Designing a minibinder against a LAGLIDADG homing endonuclease domain

The target, from an Actinomycetota protein containing a LAGLIDADG homing endonuclease domain: MPLEVRLSEPPLLDELIGTLLQHGCVAHRSGASSCHVVHVHAAHAEEAEIELGLFMRAWLLAYPGVSAVVKG

The starting binder, 89 residues long: SEVIREIRKEILRELSEIEKLYRFIRGRLSEEGRKIWSEDKNYLRDKFDRYLRKGGSEESLRSFLSFLRSIRKFLKEKYAEYFEEYFEQ

Predicted starting complex, target first:
Amino acid sequence: MPLEVRLSEPPLLDELIGTLLQHGCVAHRSGASSCHVVHVHAAHAEEAEIELGLFMRAWLLAYPGVSAVVKG
Amino acid sequence: SEVIREIRKEILRELSEIEKLYRFIRGRLSEEGRKIWSEDKNYLRDKFDRYLRKGGSEESLRSFLSFLRSIRKFLKEKYAEYFEEYFEQ
Repeated sequence: MPLEVRLSEPPLLDELIGTLLQHGCVAHRSGASSCHVVHVHAAHAEEAEIELGLFMRAWLLAYPGVSAVVKG
Repeated sequence: SEVIREIRKEILRELSEIEKLYRFIRGRLSEEGRKIWSEDKNYLRDKFDRYLRKGGSEESLRSFLSFLRSIRKFLKEKYAEYFEEYFEQ
């Protein structure tokens, strides 16, 4: 079940997609600031959303002022 | 089995490394950031505890280990500048 990630800074989206692909996800751009993500290693849809949120929080620590929304 | 025992040991090692990385950066986190870090750490630990109680399969444990390795590597790569600032002044 794909999830959606939307970034507050559209130019960072390509970097995010590349990072997700390197870390066990399949990610495809779905808009100027959004992509669809499948967490390949998650056992359940609920865990996929939680774990992608955790991943995004870790990734965003390097980008002060940038936020993301993770949606099922 | 010995394979599952070894995978569990590697998971514990990765959880320990993730906690160490957050400890190095804790002083740079806001109050909200420290709360979020605590919640994320607790989630990871709770998921491991669930596998121990319910008998996680080799595939599930390997998937969890791979996820943890990604998080640890990502945190280390993204915070390399903070480590250098702290330890090379």

The site on the target is mostly helical. It combines a nonpolar patch (I50, L54, F55, A58, W59, L61 and A62) with the charged E47, E51 and R57, along with T19 and H23 and a loop carrying H41. The binder meets it with its second and third helices.

All structures and outcomes here come from computer modelling, and none has been verified by measurement. Each variant makes one replacement in the incumbent, the best design so far, and is compared with it.

What does Y43R do? The tyrosine, on the binder's second helix, lies against target I50 and E51 and hydrogen-bonds to E51. The result is a large predicted loss, and the tyrosine stays. The variant has no reliably modelled binding position. Arginine could in principle pair with E51, but its flexible chain is probably a poor substitute for a rigid ring.

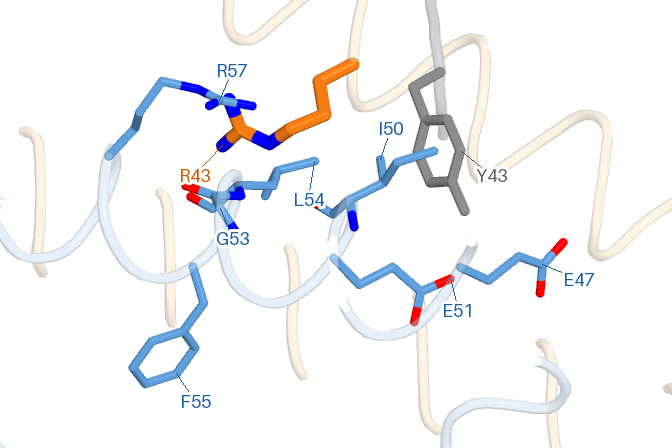
Y43R laid onto the earlier design's pose near target I50, E51 and L54, with the old side chain gray, the new one orange and target residues blue. In every panel, a dashed line is a polar contact in that particular model; the text follows the consensus of the predictions, so the two can differ.

What about Y43H, which exchanges that same ring on target I50 and E51 for a smaller one? It is expected to reduce affinity and is set aside. Histidine keeps both contacts and the hydrogen bond, and binder W37 gains contact with target R57. The contacts do not explain the loss, though a smaller, more polar ring may cover I50 less well.

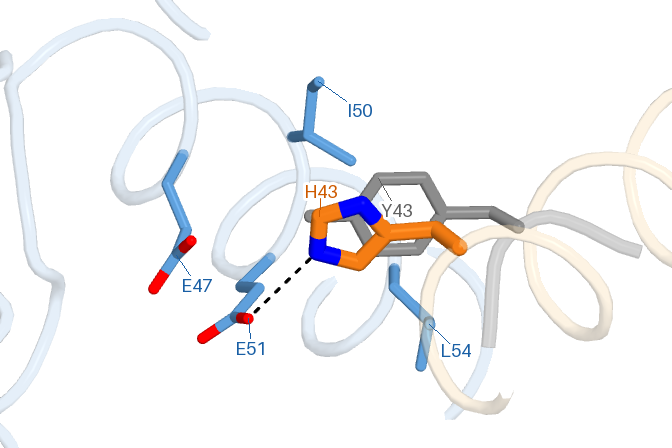
Y43H beside target E47, I50, E51 and L54.

How does Y43F fare, removing the hydroxyl from the residue that hydrogen-bonds to target E51? This variant is predicted to bind much more weakly, so the starting design remains the incumbent. No dependable pose emerges. Since only the hydroxyl differs, its bond to E51 likely helps anchor the helix.

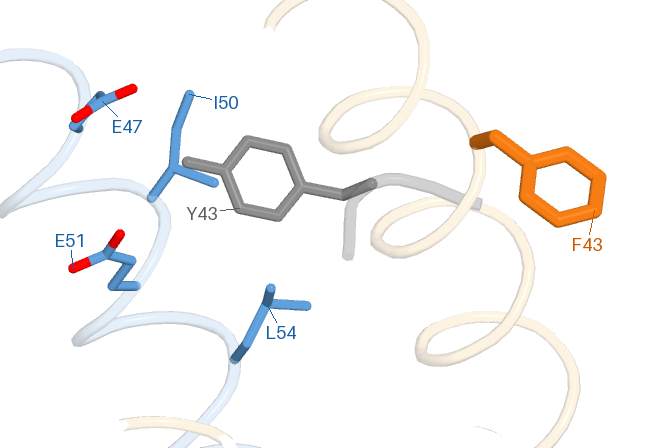
Y43F with target E47, I50, E51 and L54.

What happens with F74L, on the binder's third helix? The phenylalanine rests against target T19, A58 and W59. The replacement brings a large predicted gain, and this variant becomes the incumbent. Leucine keeps A58 and W59 and trades T19 for F55, while binder W37 comes against target R57. A more compact nonpolar side chain may fit this patch better and let the neighbouring helix settle too.

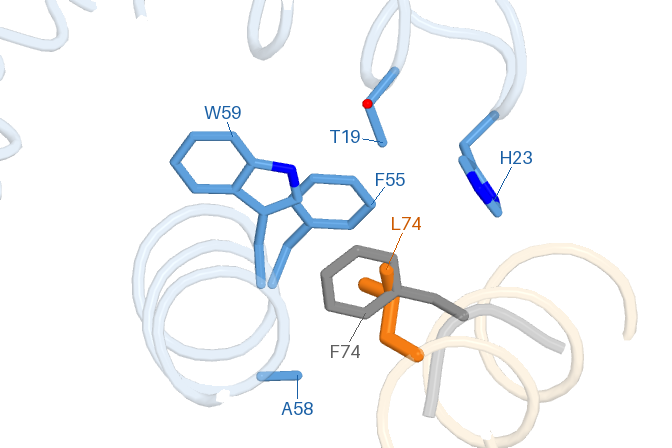
F74L among target T19, H23, F55, A58 and W59.

Does the charge reversal E81K matter? The glutamate, further along the third helix, has no consistent contact with the target. Predicted affinity is essentially unchanged, and the replacement is not kept. The lysine reaches target A62, while binder K78 gains contact with target W59 and loses a hydrogen bond to the backbone of target L61. These shifts at the rim may be minor or may cancel.

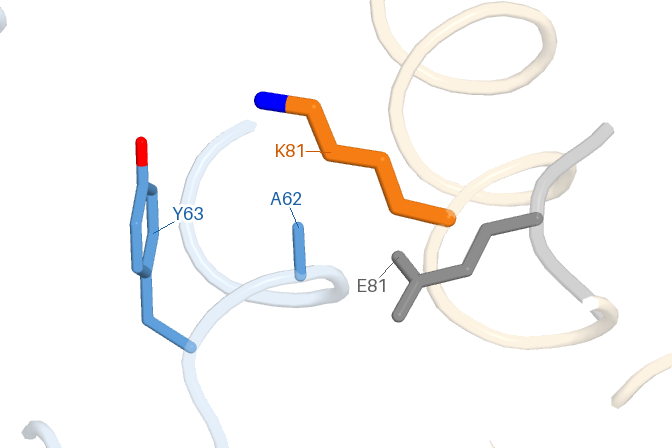
E81K near target A62 and Y63, with the old binder laid onto the new pose.

What follows from S63G, at a third-helix serine that leans on target H41? Binding is predicted to stay about the same, and the incumbent stands. Glycine only grazes H41, which suggests that the serine's contact contributes little.

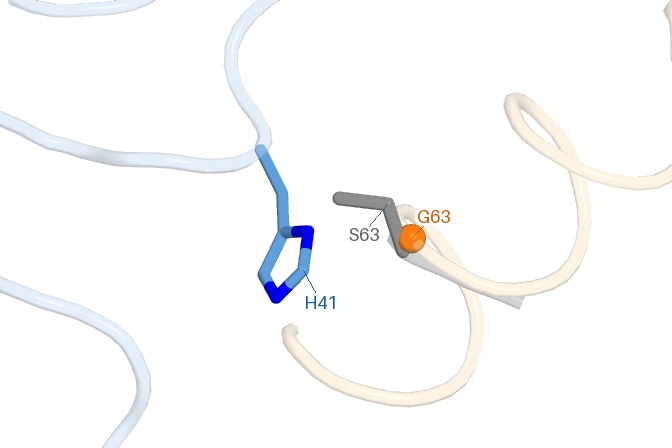
S63G next to target H41.

Where does L74V lead? The incumbent's leucine sits against target F55, A58 and W59. Valine is expected to reduce affinity, so leucine is retained. Valine still touches all three and adds target H23, and binder K78 forms a salt bridge with target E15. However, binder W37 loses its contacts with target R57, A58 and L61. With phenylalanine also less favorable, leucine seems the right size and shape, and valine's poorer fit to helices may add to its cost.

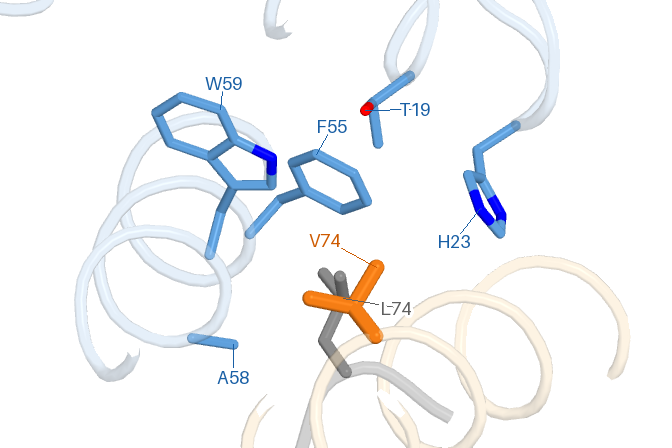
L74V among target T19, H23, F55, A58 and W59.

What is the effect of L44F, where a leucine on the second helix meets target L54? A large predicted loss follows, and the variant is dropped. The phenylalanine hardly reaches L54. Binder Y43 and F67 move against that residue while binder I71 leaves it, and binder W37 loses target R57. The bulkier ring probably disturbs the packing between the binder's helices and so reshapes the face they present.

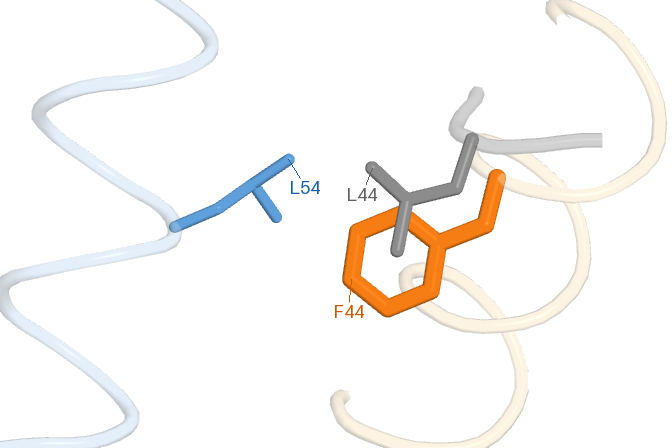
L44F beside target L54.

And F67Y, which adds a hydroxyl to a third-helix ring lying on target E51? There is no appreciable predicted change, so phenylalanine stays. Tyrosine keeps the E51 contact, adds target H41 and hydrogen-bonds to the backbone of E51. The new bond may only repay the cost of taking the hydroxyl out of water.

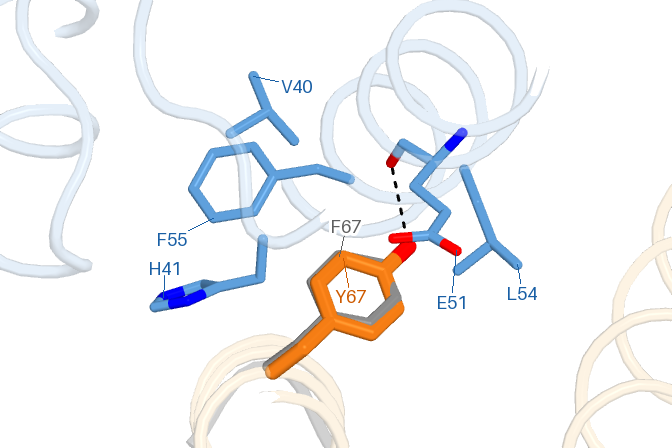
F67Y with target H41, E51, L54 and F55.

How does the design respond to W37S? In the incumbent, this second-helix tryptophan spans target R57, A58 and L61. The variant is predicted to bind far more weakly and is discarded. Its placement on the target is uncertain. Serine likely cannot replace the broad surface that the indole lays over nonpolar side chains and the long arm of an arginine.

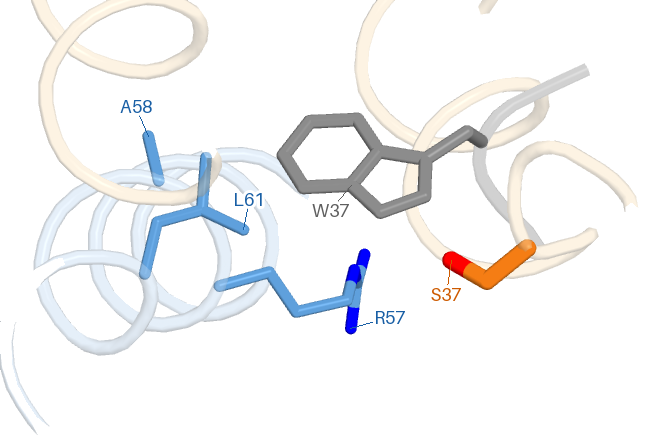
W37S laid onto the earlier design's pose near target R57, A58 and L61.

What comes of S70Q? The serine, on the third helix, touches target H23 and hydrogen-bonds to it. The outcome is a predicted loss, leaving the incumbent in place. Glutamine keeps both interactions, so the contacts alone give no explanation. Holding a longer, flexible side chain in a gap that serine already bridges may be costly.

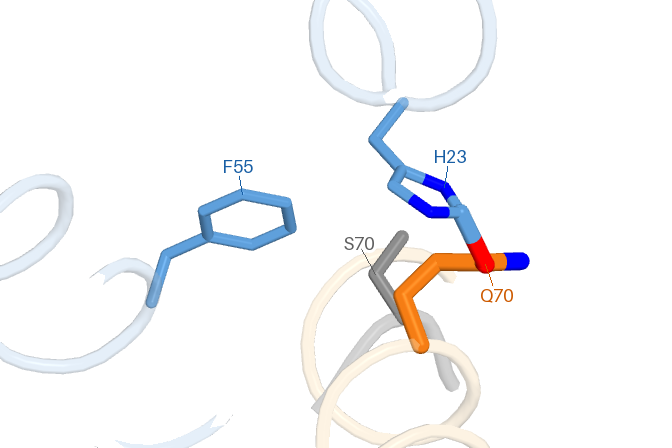
S70Q beside target H23 and F55.

What does F67H bring, in place of the phenyl ring on target E51? It is expected to reduce affinity sharply and is not adopted. The modelling finds no convincing arrangement for the complex. As phenylalanine and tyrosine do about equally well, the position appears to need a larger, more hydrophobic ring than histidine offers.

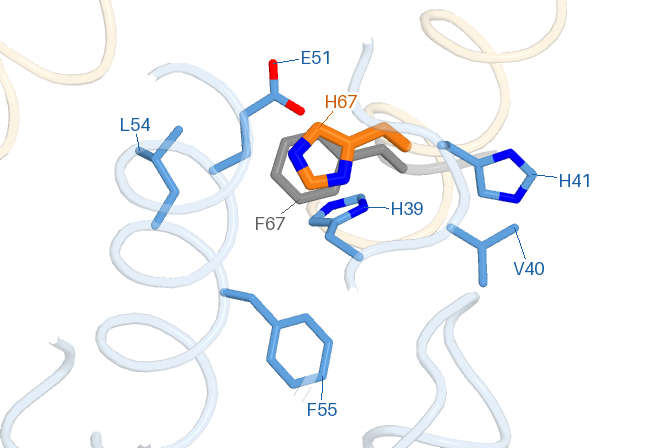
F67H with target H39, H41, E51, L54 and F55.

How does S70H compare with the serine that hydrogen-bonds to target H23? The predicted loss is large, and serine is kept. Histidine still touches H23, but the hydrogen bond is gone. Taken with the glutamine result, this suggests that extra bulk is unfavorable here, and more so when the bond is also lost.

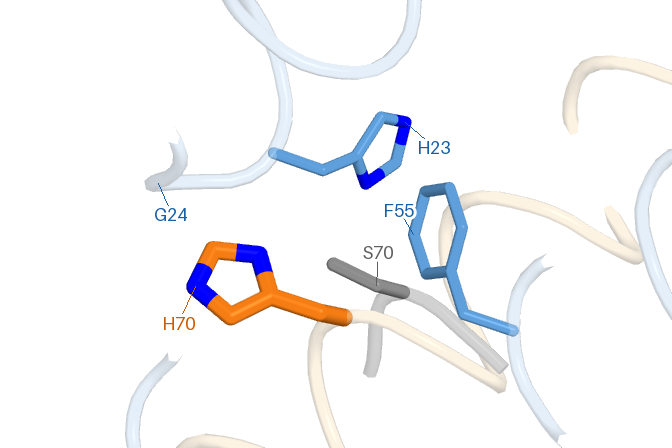
S70H near target H23, G24 and F55.

What does Y43F do now that the binder carries F74L? The tyrosine still contacts target I50 and E51 and hydrogen-bonds to E51. Again the variant is predicted to bind much more weakly and is left behind. This time there is a pose to inspect, in which the ring keeps both contacts but lacks the hydrogen bond. That strengthens the inference that the hydroxyl matters.

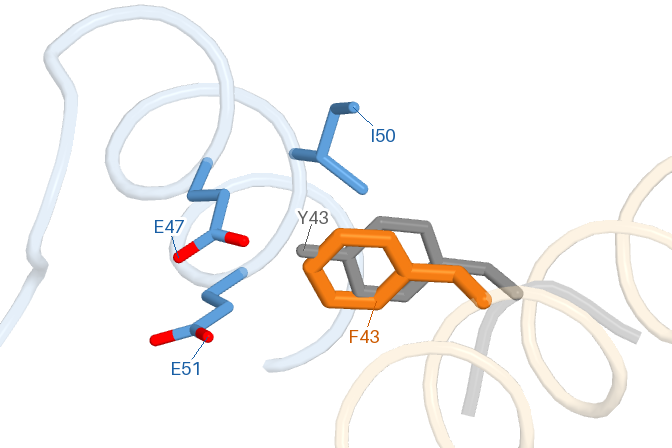
Y43F with target E47, I50 and E51.

What about S66F, at a third-helix serine that only brushes target H41? Expected affinity holds roughly level, and the incumbent is unchanged. The ring finds target H23 and G24. There seems to be room for it, but covering this rather polar edge apparently earns little.

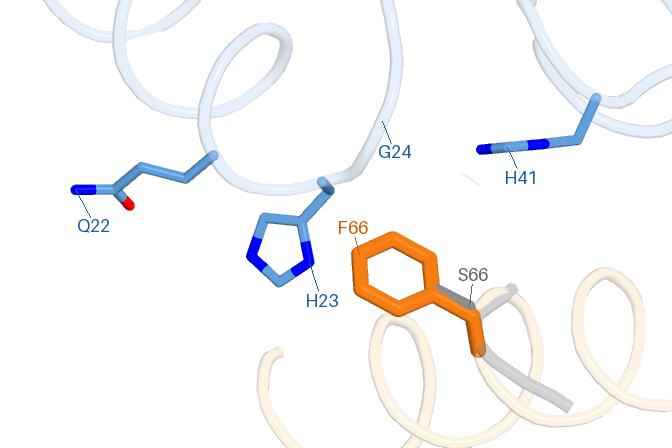
S66F near target Q22, H23, G24 and H41.

Does G33Q make a difference? The glycine lies in the binder's second helix and makes no lasting contact with the target. The replacement is expected to enhance affinity, and the variant becomes the incumbent. Glutamine makes no lasting contact either. Elsewhere, binder S66 settles on target H41, binder W37 leaves target A58, and binder K78 gives up target L61 for W59 and a salt bridge to E15. The benefit is presumably indirect: glutamine favors a helix more than glycine does and may steady the stretch carrying W37.

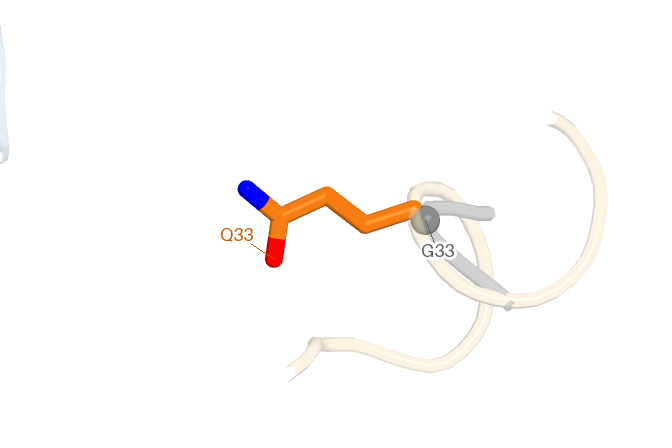
G33Q, with no target residue close enough to be drawn.

The best design overall carries F74L and G33Q. It has a confidently modelled interface and is predicted to bind much more tightly than the starting binder.

Its sequence: SEVIREIRKEILRELSEIEKLYRFIRGRLSEEQRKIWSEDKNYLRDKFDRYLRKGGSEESLRSFLSFLRSIRKLLKEKYAEYFEEYFEQ

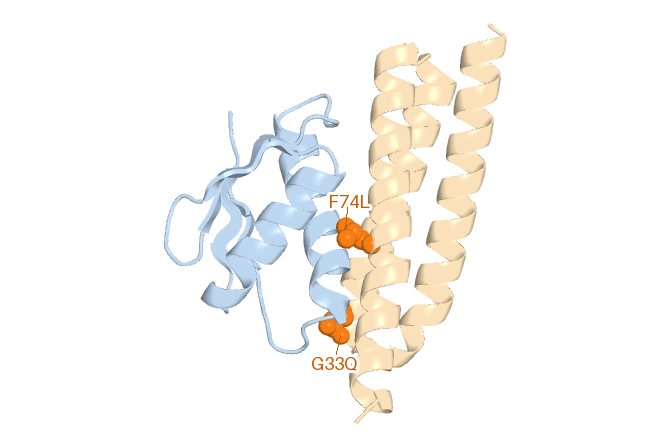
The final complex, with the target pale blue, the binder pale orange and the side chains that differ from the start as orange spheres.

What, then, does this target want from a binder? The predictions favor well-fitted nonpolar side chains over its central helix: leucine at binder position 74 against target F55 and A58, leucine at 44 against L54, and tryptophan at 37 across R57 and L61. Around target E51 they favor tyrosine at binder position 43, for both its ring and its hydroxyl, and phenylalanine or tyrosine at 67. Target H23 is best met by the small hydrogen-bonding serine at 70, and binder position 33 does better with helix-forming glutamine than with glycine.

The modelled interface also includes binder I71 on target L54 and F55, and salt bridges from binder D40 to target R57, K47 to E47 and E51, R50 to E47, and K78 to E15. No variant tests these binder positions directly.

The predictions argue against extra bulk at binder positions 44 and 70, phenylalanine or valine at 74, histidine at 67, and giving up Y43 or W37. The replacements tried at 63, 66 and 81 make little difference, so an added contact is not enough in itself to bring a predicted gain.